An exposed tryptophan and a pair of methionines, set among lysines and an arginine, pose an awkward problem: a binder has to cover the greasy groups while leaving the charges paired or in water. That was the site on this target, a DUF4174 domain-containing protein from Algibacter mikhailovii. All structures and outcomes here were computed, and none was measured.

Target sequence: MFIKVNGQHLDNYKWKNRILIVKTLNENSPKYKAQLKEFKNAFSELKERKLILFLIVGDKYQKIDGDALEINTTWKSLEDKHKNISDDSDDFEVVLIGLDGGIKLKKQDVLTTKELYNVIDRMPMRLNELKHKK

Starting minibinder, 80 residues: MSPELAALARQDADDARAAVANLEENLRASRGVSEADLRDLRRQISLLRSIHRKLTSGSERDAREGIRLFDGFAFIYGDH

The two are predicted to dock like this:
């Protein structure tokens, strides 16, 4: 399944950023709220791993690539053809897309920062980044 | 060169250019890194630039070679 947001191919991020997509039908979902809480104070660590976060709530989305989670920022409408990415999905889904554009993790439960970092920090390009960072 | 091959070469060229920019950012952010590790990073950048040149040369032979070389880079260094 190919994931697009607002007519933008996620291929534009290949080799630039890793992508984390957090999807929920309803902003009041307990899993969604818990997921936002997981990342509340983690943005420097996400940015260090070159990760961009997309929040999808119902038929709207927001890209988060700043220093903090800003829930009040302007939301953008998803295009109709993207609304059916997963028509039988649970209320909540998290997807990690690597630098190569491939899906690396997909789950319908909260993804802890520990789990996320363990997955990313084993990747060959992440190991290369760490070798050249201190 | 067929349109299909040209499209693949353009896509890989865009990816190679993005990878170069990514590694150049890593080089600029390097701190306390050994000379051997810096040399390795510069070698990776030089390799990607060479791959990008092949992908953009307009020659079918170079396009096929560039695609093959970039697939090798992505196999070694891709997120997998």
């Amino acid at each position: 399944m190919f994931i697009k947001v607002n007519g933008q191919h996620l291929d534009n991020y290949k080799w630039k950023n890793r992508i984390l997509i957090v999807k929920t039908l309803n902003e009041n979902s307990p899993k969604y709220k818990a997921q936002l809480k997981e990342f509340k104070n983690a943005f420097s660590e996400l940015k260090e791993r070159k990760l961009i976060l997309f929040l999808i709530v119902g038929d709207k989305y927001q890209k988060i690539d700043g220093d903090a989670l800003e829930i009040n920022t302007t939301w953008k409408s998803l295009e109709d053809k993207h609304k059916n990415i997963s028509d039988d999905s649970d209320d909540f889904e998290v997807v990690l897309i690597g630098l190569d554009g491939g899906i690396k993790l997909k789950k319908q439960d909260v993804l802890t920062t520990k789990e996320l970092y363990n997955v990313i920090d084993r990747m060959p390009m992440r190991l290369n980044e760490l070798k050249h960072k201190k | 060169m067929s349109p299909e091959l040209a499209a693949l070469a353009r896509q890989d060229a865009d990816d190679a250019r993005a990878a170069v920019a990514n590694l150049e950012e890593n080089l600029r952010a390097s701190r306390g890194v050994s000379e051997a590790d810096l040399r390795d990073l510069r070698r990776q950048i030089s390799l990607l630039r060479s791959i990008h040149r092949k992908l953009t040369s307009g020659s079918e032979r170079d396009a096929r070679e560039g695609i093959r070389l970039f697939d090798g880079f992505a196999f070694i260094y891709g997120d997998h």

Each design was made from the best one so far, called the parent. Target residues are marked as such, and all others belong to the binder.

The first mutation, S30L, replaced a loop serine that hydrogen-bonded to the backbone of target H132. Predicted binding was weaker than the parent's, and no reliable pose emerged. Leucine's side chain cannot make that bond, and apparently nothing in this background made up for it.

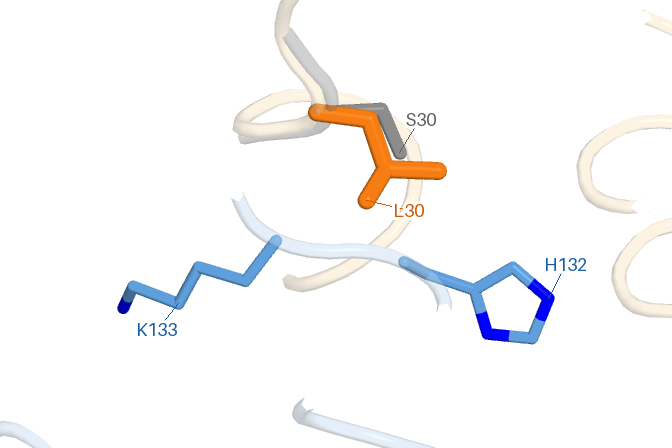
S30L overlaid on the parent's pose near target H132 and K133, with the old side chain gray, the new one orange and target residues blue. Only one of the repeated predictions is pictured each time, with dashes for its possible hydrogen bonds; a bond that most other predictions lack is treated as absent in the text.

N26T+S30L+G32N combined that mutation with changes at N26, which hydrogen-bonded to target K50 from helix 1, and loop residue G32, which had no lasting contact. This binder was predicted to outperform the parent and took its place. L30 packed against target K131 and H132, T26 only grazed target K50, N128 and E129, and N32 found no steady partner.

Elsewhere, N22 gained packing with target M125, L23 reached target N128, and D37 formed a salt bridge with target K131. N22 stopped packing against target K50, while target H132 lost its hydrogen bond with D37 and its packing with L41. Since S30L alone had hurt, one or both companion mutations probably let this region settle differently.

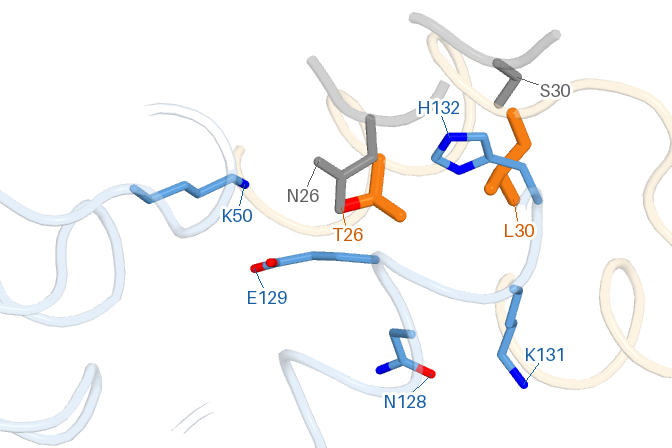
S30L and N26T beside target K50, N128, E129, K131 and H132.

S34A changed a loop serine with no persistent target contact. Following it, the modelled complex was far less stable and had no dependable pose. The contacts did not explain this, though a serine just ahead of a helix often caps it, which alanine cannot do.

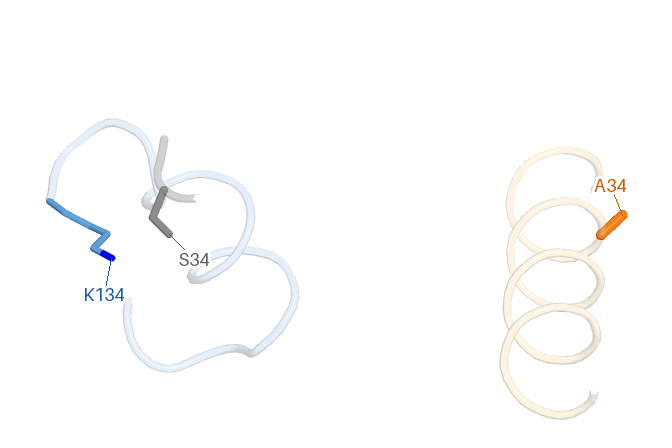
S34A overlaid on the parent's pose near target K134.

A18G+L30K+Q44F altered A18 in helix 1, which rested on target K16, L30, which lay against target K131 and H132, and Q44 in helix 2, which hydrogen-bonded to target N128. Computed binding was far weaker than the parent's, with no settled pose. Glycine could have loosened the helix, lysine faced a like charge, and phenylalanine could not keep the hydrogen bond, but their effects were not separated.

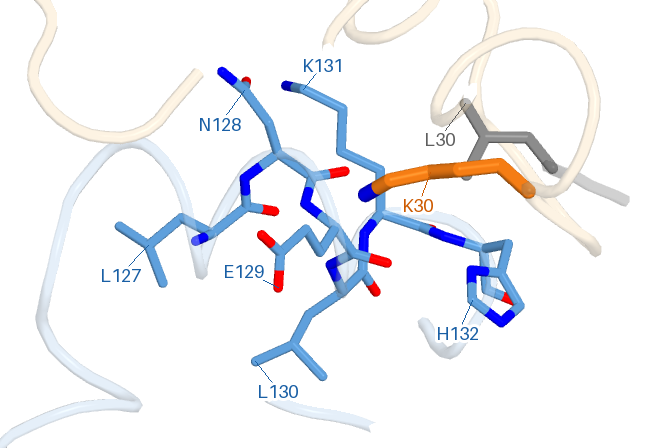
L30K overlaid on the parent's pose beside target L127 through H132.

Y77F removed the hydroxyl from a helix 3 tyrosine that only brushed target W15, P124 and M125. The binder bearing it was predicted to underperform the parent badly and could not be placed with confidence. Such light contacts offered little explanation, although the hydroxyl may have helped the binder's own structure or solvation.

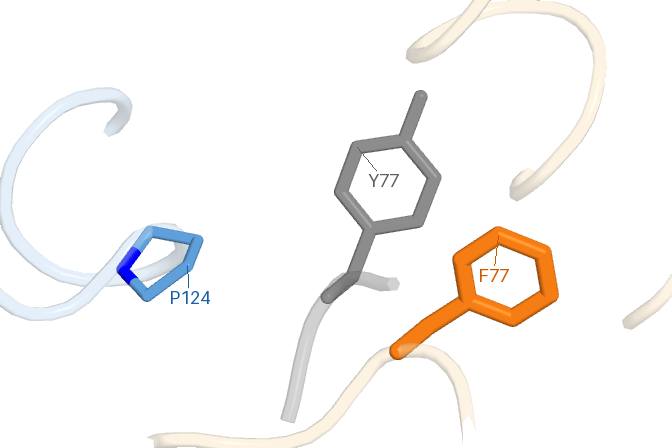
Y77F beside target P124.

F70V shortened a helix 3 residue that packed against target W15. The resulting complex was predicted to be much less stable, with an uncertain pose. Valine probably could not cover the indole as a phenyl ring did, and it is also a poorer helix former.

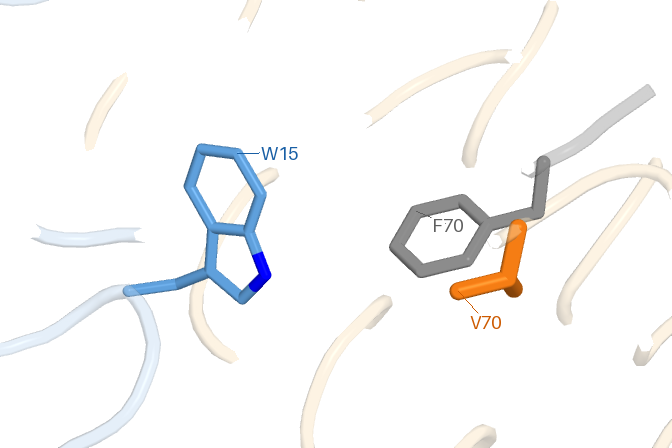
F70V beside target W15.

A18K+E25K+D37N changed the alanine against target K16 and two salt-bridging acids, E25 in helix 1 with target K50 and D37 in helix 2 with target K131. Predicted binding fell far below the parent's, and no clear pose remained. Adding positive charge and removing negative charge opposite lysines was a plausible cause, though no single mutation could be blamed.

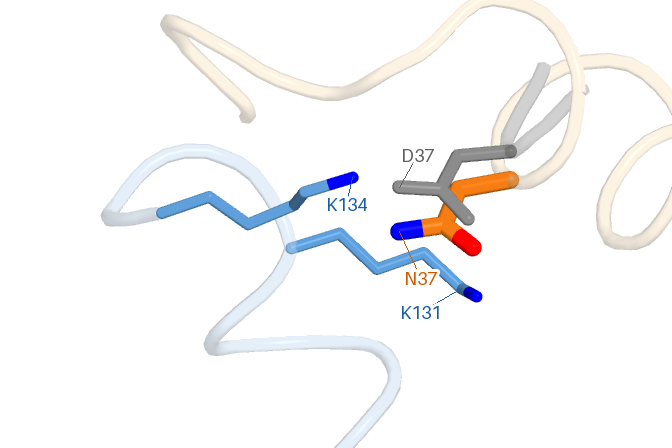
D37N overlaid on the parent's pose near target K131 and K134.

G78W replaced a glycine in the C-terminal tail that skimmed target W15, D100 and P124. This design greatly underperformed the parent in the prediction and lacked a trustworthy pose. There may have been no room for an indole, or the tail may have needed backbone angles that favor glycine.

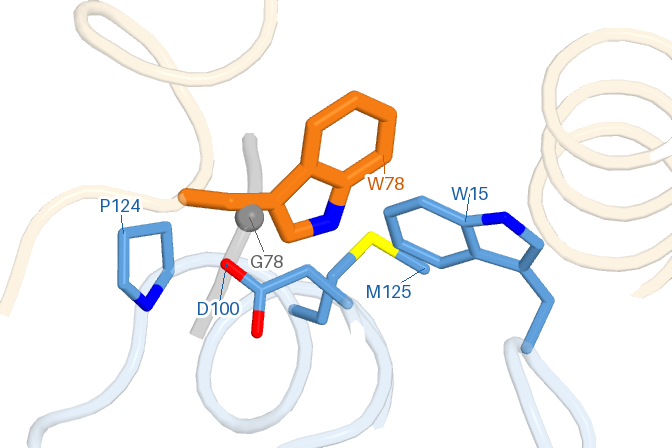
G78W among target W15, D100, P124 and M125.

L41Q put an amide into helix 2 where leucine had packed against target N128 and K131. Afterward the computed complex was far less stable, with no well-defined pose. Although those target residues are polar, their side chains have hydrocarbon stems, which leucine probably covered better.

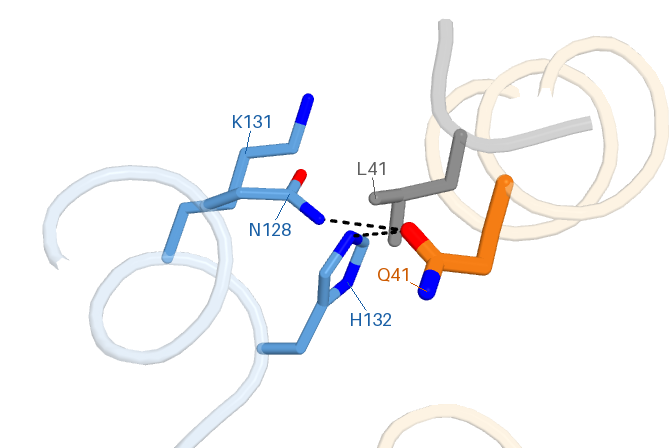
L41Q beside target N128, K131 and H132.

F73Y added a hydroxyl to another helix 3 ring lying against target W15. The variant's predicted binding was weaker than the parent's. Y73 kept that packing, so the cost may have come from partly burying a hydroxyl without a partner.

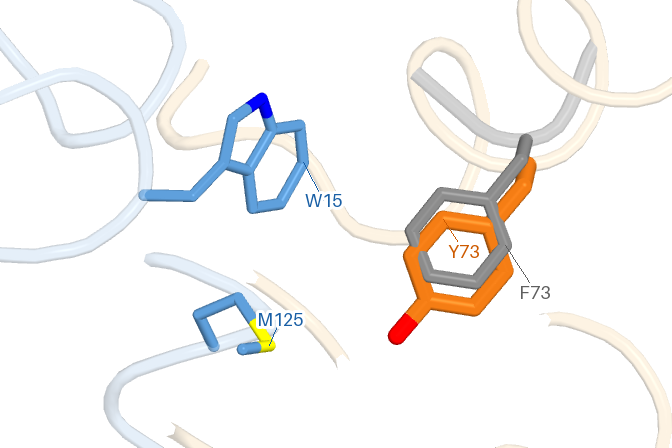
F73Y beside target W15 and M125.

H80F changed the terminal histidine, which made glancing contact with target K104, M123 and P124. The binder was predicted to fall well short of the parent, and its pose was unresolved. The contacts gave no clear reason, though an exposed chain end might prefer a polar ring.

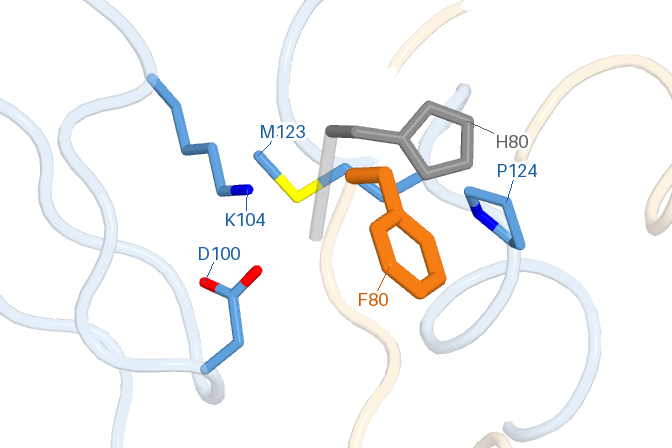
H80F near target D100, K104, M123 and P124.

L8R replaced a helix 1 leucine that sat away from the interface. Following this mutation the complex was predicted to be more stable, and the design became the parent. R8 made no steady target contact either, so the gain was presumably indirect, perhaps because arginine suited a solvent-facing helix position.

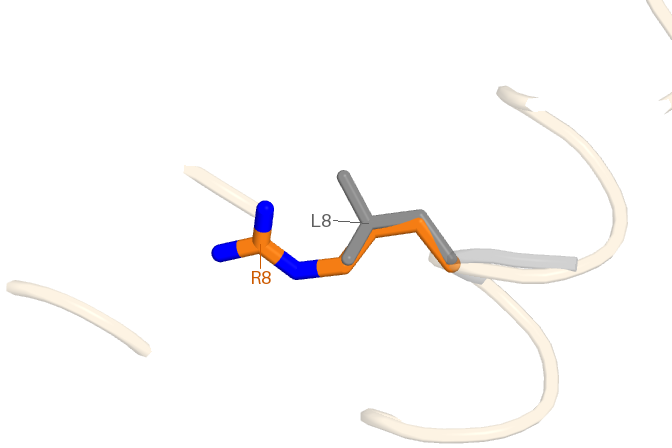
L8R, with no target residue close enough to be drawn.

N22S+N32L+D40K involved several polar contacts. N22 in helix 1 hydrogen-bonded to target K50 and the backbone of target W15, and packed against target M125. N32 by now rested on target K134, and D40 in helix 2 formed a salt bridge with target K131. Modelled binding was far weaker than the parent's, without a reliable pose. Serine may have been too short to bridge those partners, and K40 may have repelled target K131, but none of the mutations was tried alone.

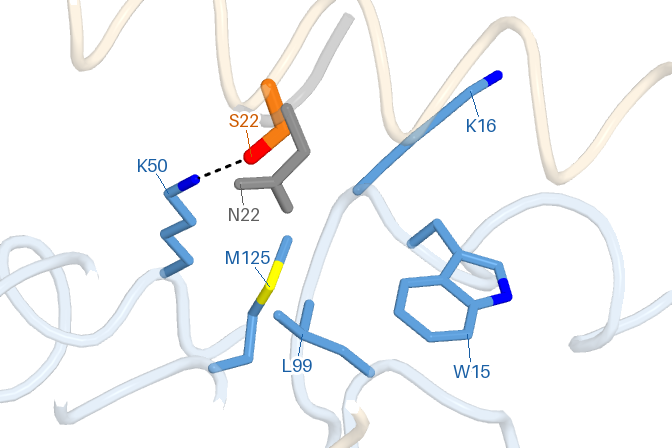
N22S among target W15, K16, K50, L99 and M125.

A19I+L30G+L41V reshaped three packing residues: A19 in helix 1 against target W15, L30 against target K131 and H132, and L41 against target N128 and K131. This binder was predicted to underperform the parent by a wide margin, and no convincing pose emerged. Crowding at position 19, lost coverage from the leucines, or both could have been responsible.

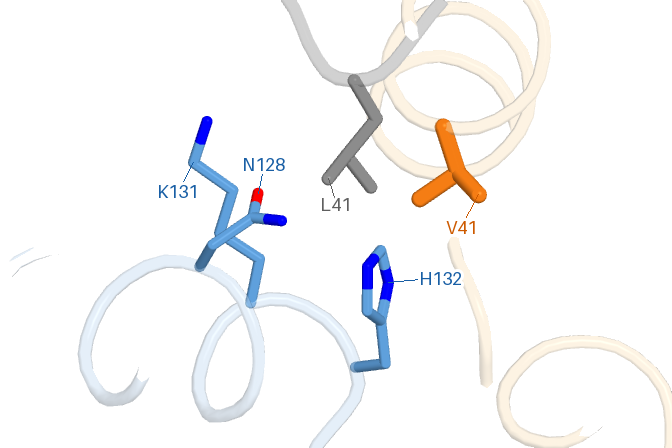
L41V beside target N128, K131 and H132.

E25G removed the glutamate that paired with target K50. The modelled complex was about as stable as before, and the parent was kept. G25 had no lasting target contact, which suggested that the salt bridge contributed little overall, as is common for ion pairs exposed to water.

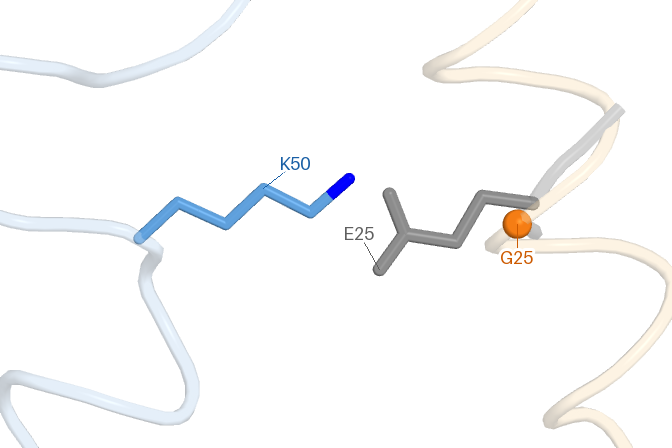
E25G beside target K50.

L30S restored the starting serine in place of the leucine against target K131 and H132. Predicted binding was weaker than the parent's. S30 still packed against target H132, but it lost target K131 and did not recover its original hydrogen bond. Leucine's greater reach apparently paid off in this background, although serine had been preferred in the starting one.

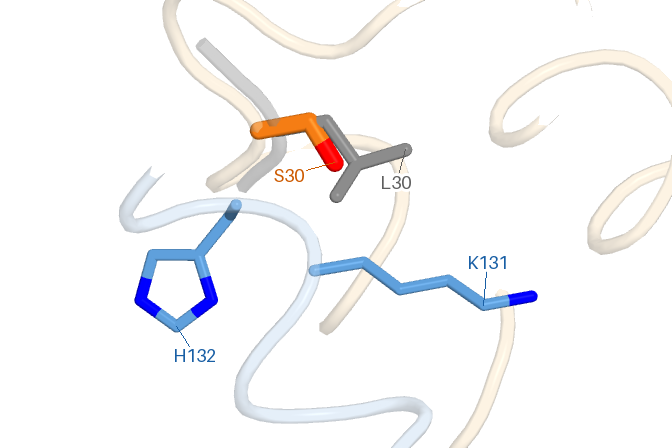
L30S beside target K131 and H132.

G78Y placed tyrosine at the tail glycine that lightly touched target W15, D100 and P124. The binder bearing it did far worse than the parent in the prediction and had no secure pose. As with tryptophan, limited space or a need for glycine's backbone freedom seemed likely.

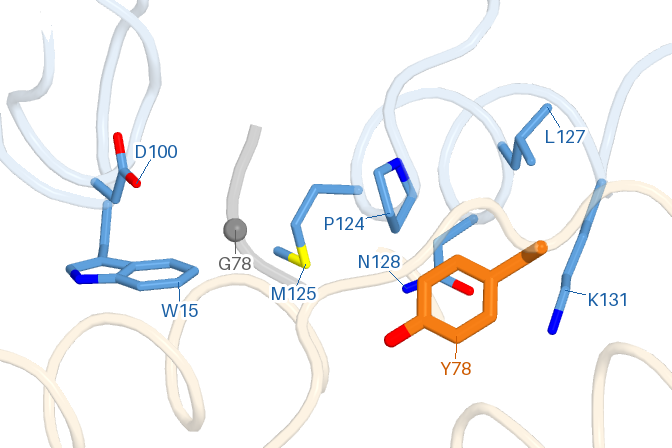
G78Y overlaid on the parent's pose near target residues including W15, D100, P124 and M125.

T26N+L30D+N32Q changed T26, which grazed target K50, N128 and E129, L30, which covered target K131 and H132, and N32, which lay against target K134. Following these mutations, the predicted complex was far less stable. N26 packed against target E129, while D30 and Q32 only brushed target K133 and K134, respectively. V33 and L41 picked up target H132, but D79 lost packing with target R18, and H80 with target P124. Losing the leucine plausibly contributed, and the distant changes hinted that the whole binder had shifted.

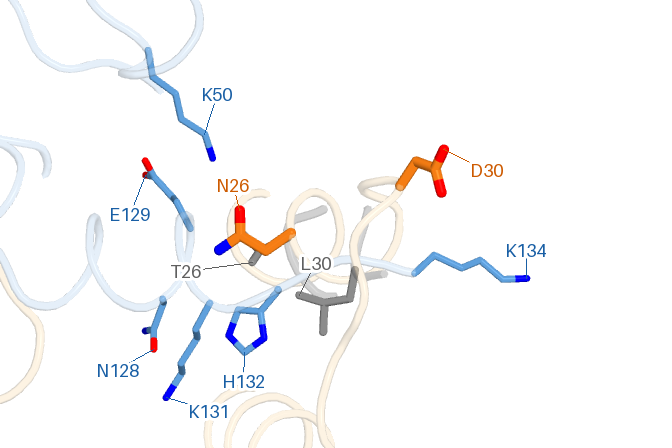
T26N and L30D near target K50, N128, E129, K131, H132 and K134.

The best design overall carried L8R+N26T+S30L+G32N. It was predicted to bind far better than the starting design, with a confidently modelled interface.

Final sequence: MSPELAARARQDADDARAAVANLEETLRALRNVSEADLRDLRRQISLLRSIHRKLTSGSERDAREGIRLFDGFAFIYGDH

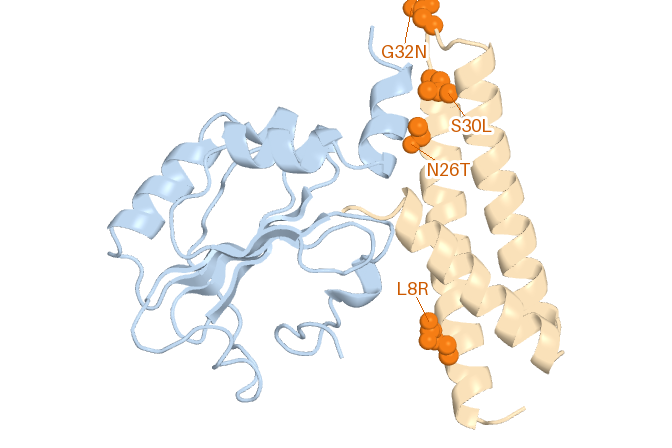
The whole final complex, with the target pale blue, the binder pale orange and the side chains that differ from the start as orange spheres.

The predictions favored a nonpolar cradle for target W15, with phenylalanines at 70 and 73 and small alanines at 19 and 74. Along the target helix bearing M125, N128, K131 and H132, they favored leucines at 41 and 30, the latter only in designs that also had T26 and N32. Away from the interface, arginine was preferred to leucine at 8.

The favored design also kept L23 against that target helix, the amides N22 and Q44 for hydrogen bonds, and the acids D15, D40 and D79 opposite target K14, K131 and R18, respectively. D79 further tied the tail to target L99 and K104. These roles rested on modelled contacts, since none of these binder residues was mutated alone, and E25 showed that a salt bridge could be dispensable.

The predictions disfavored aromatics at 78, a smaller side chain at 70, added polarity at 41 or 73, and combinations that put lysines opposite the target's own. They also favored keeping S34, Y77 and H80, where even modest substitutions were costly despite little direct contact with the target.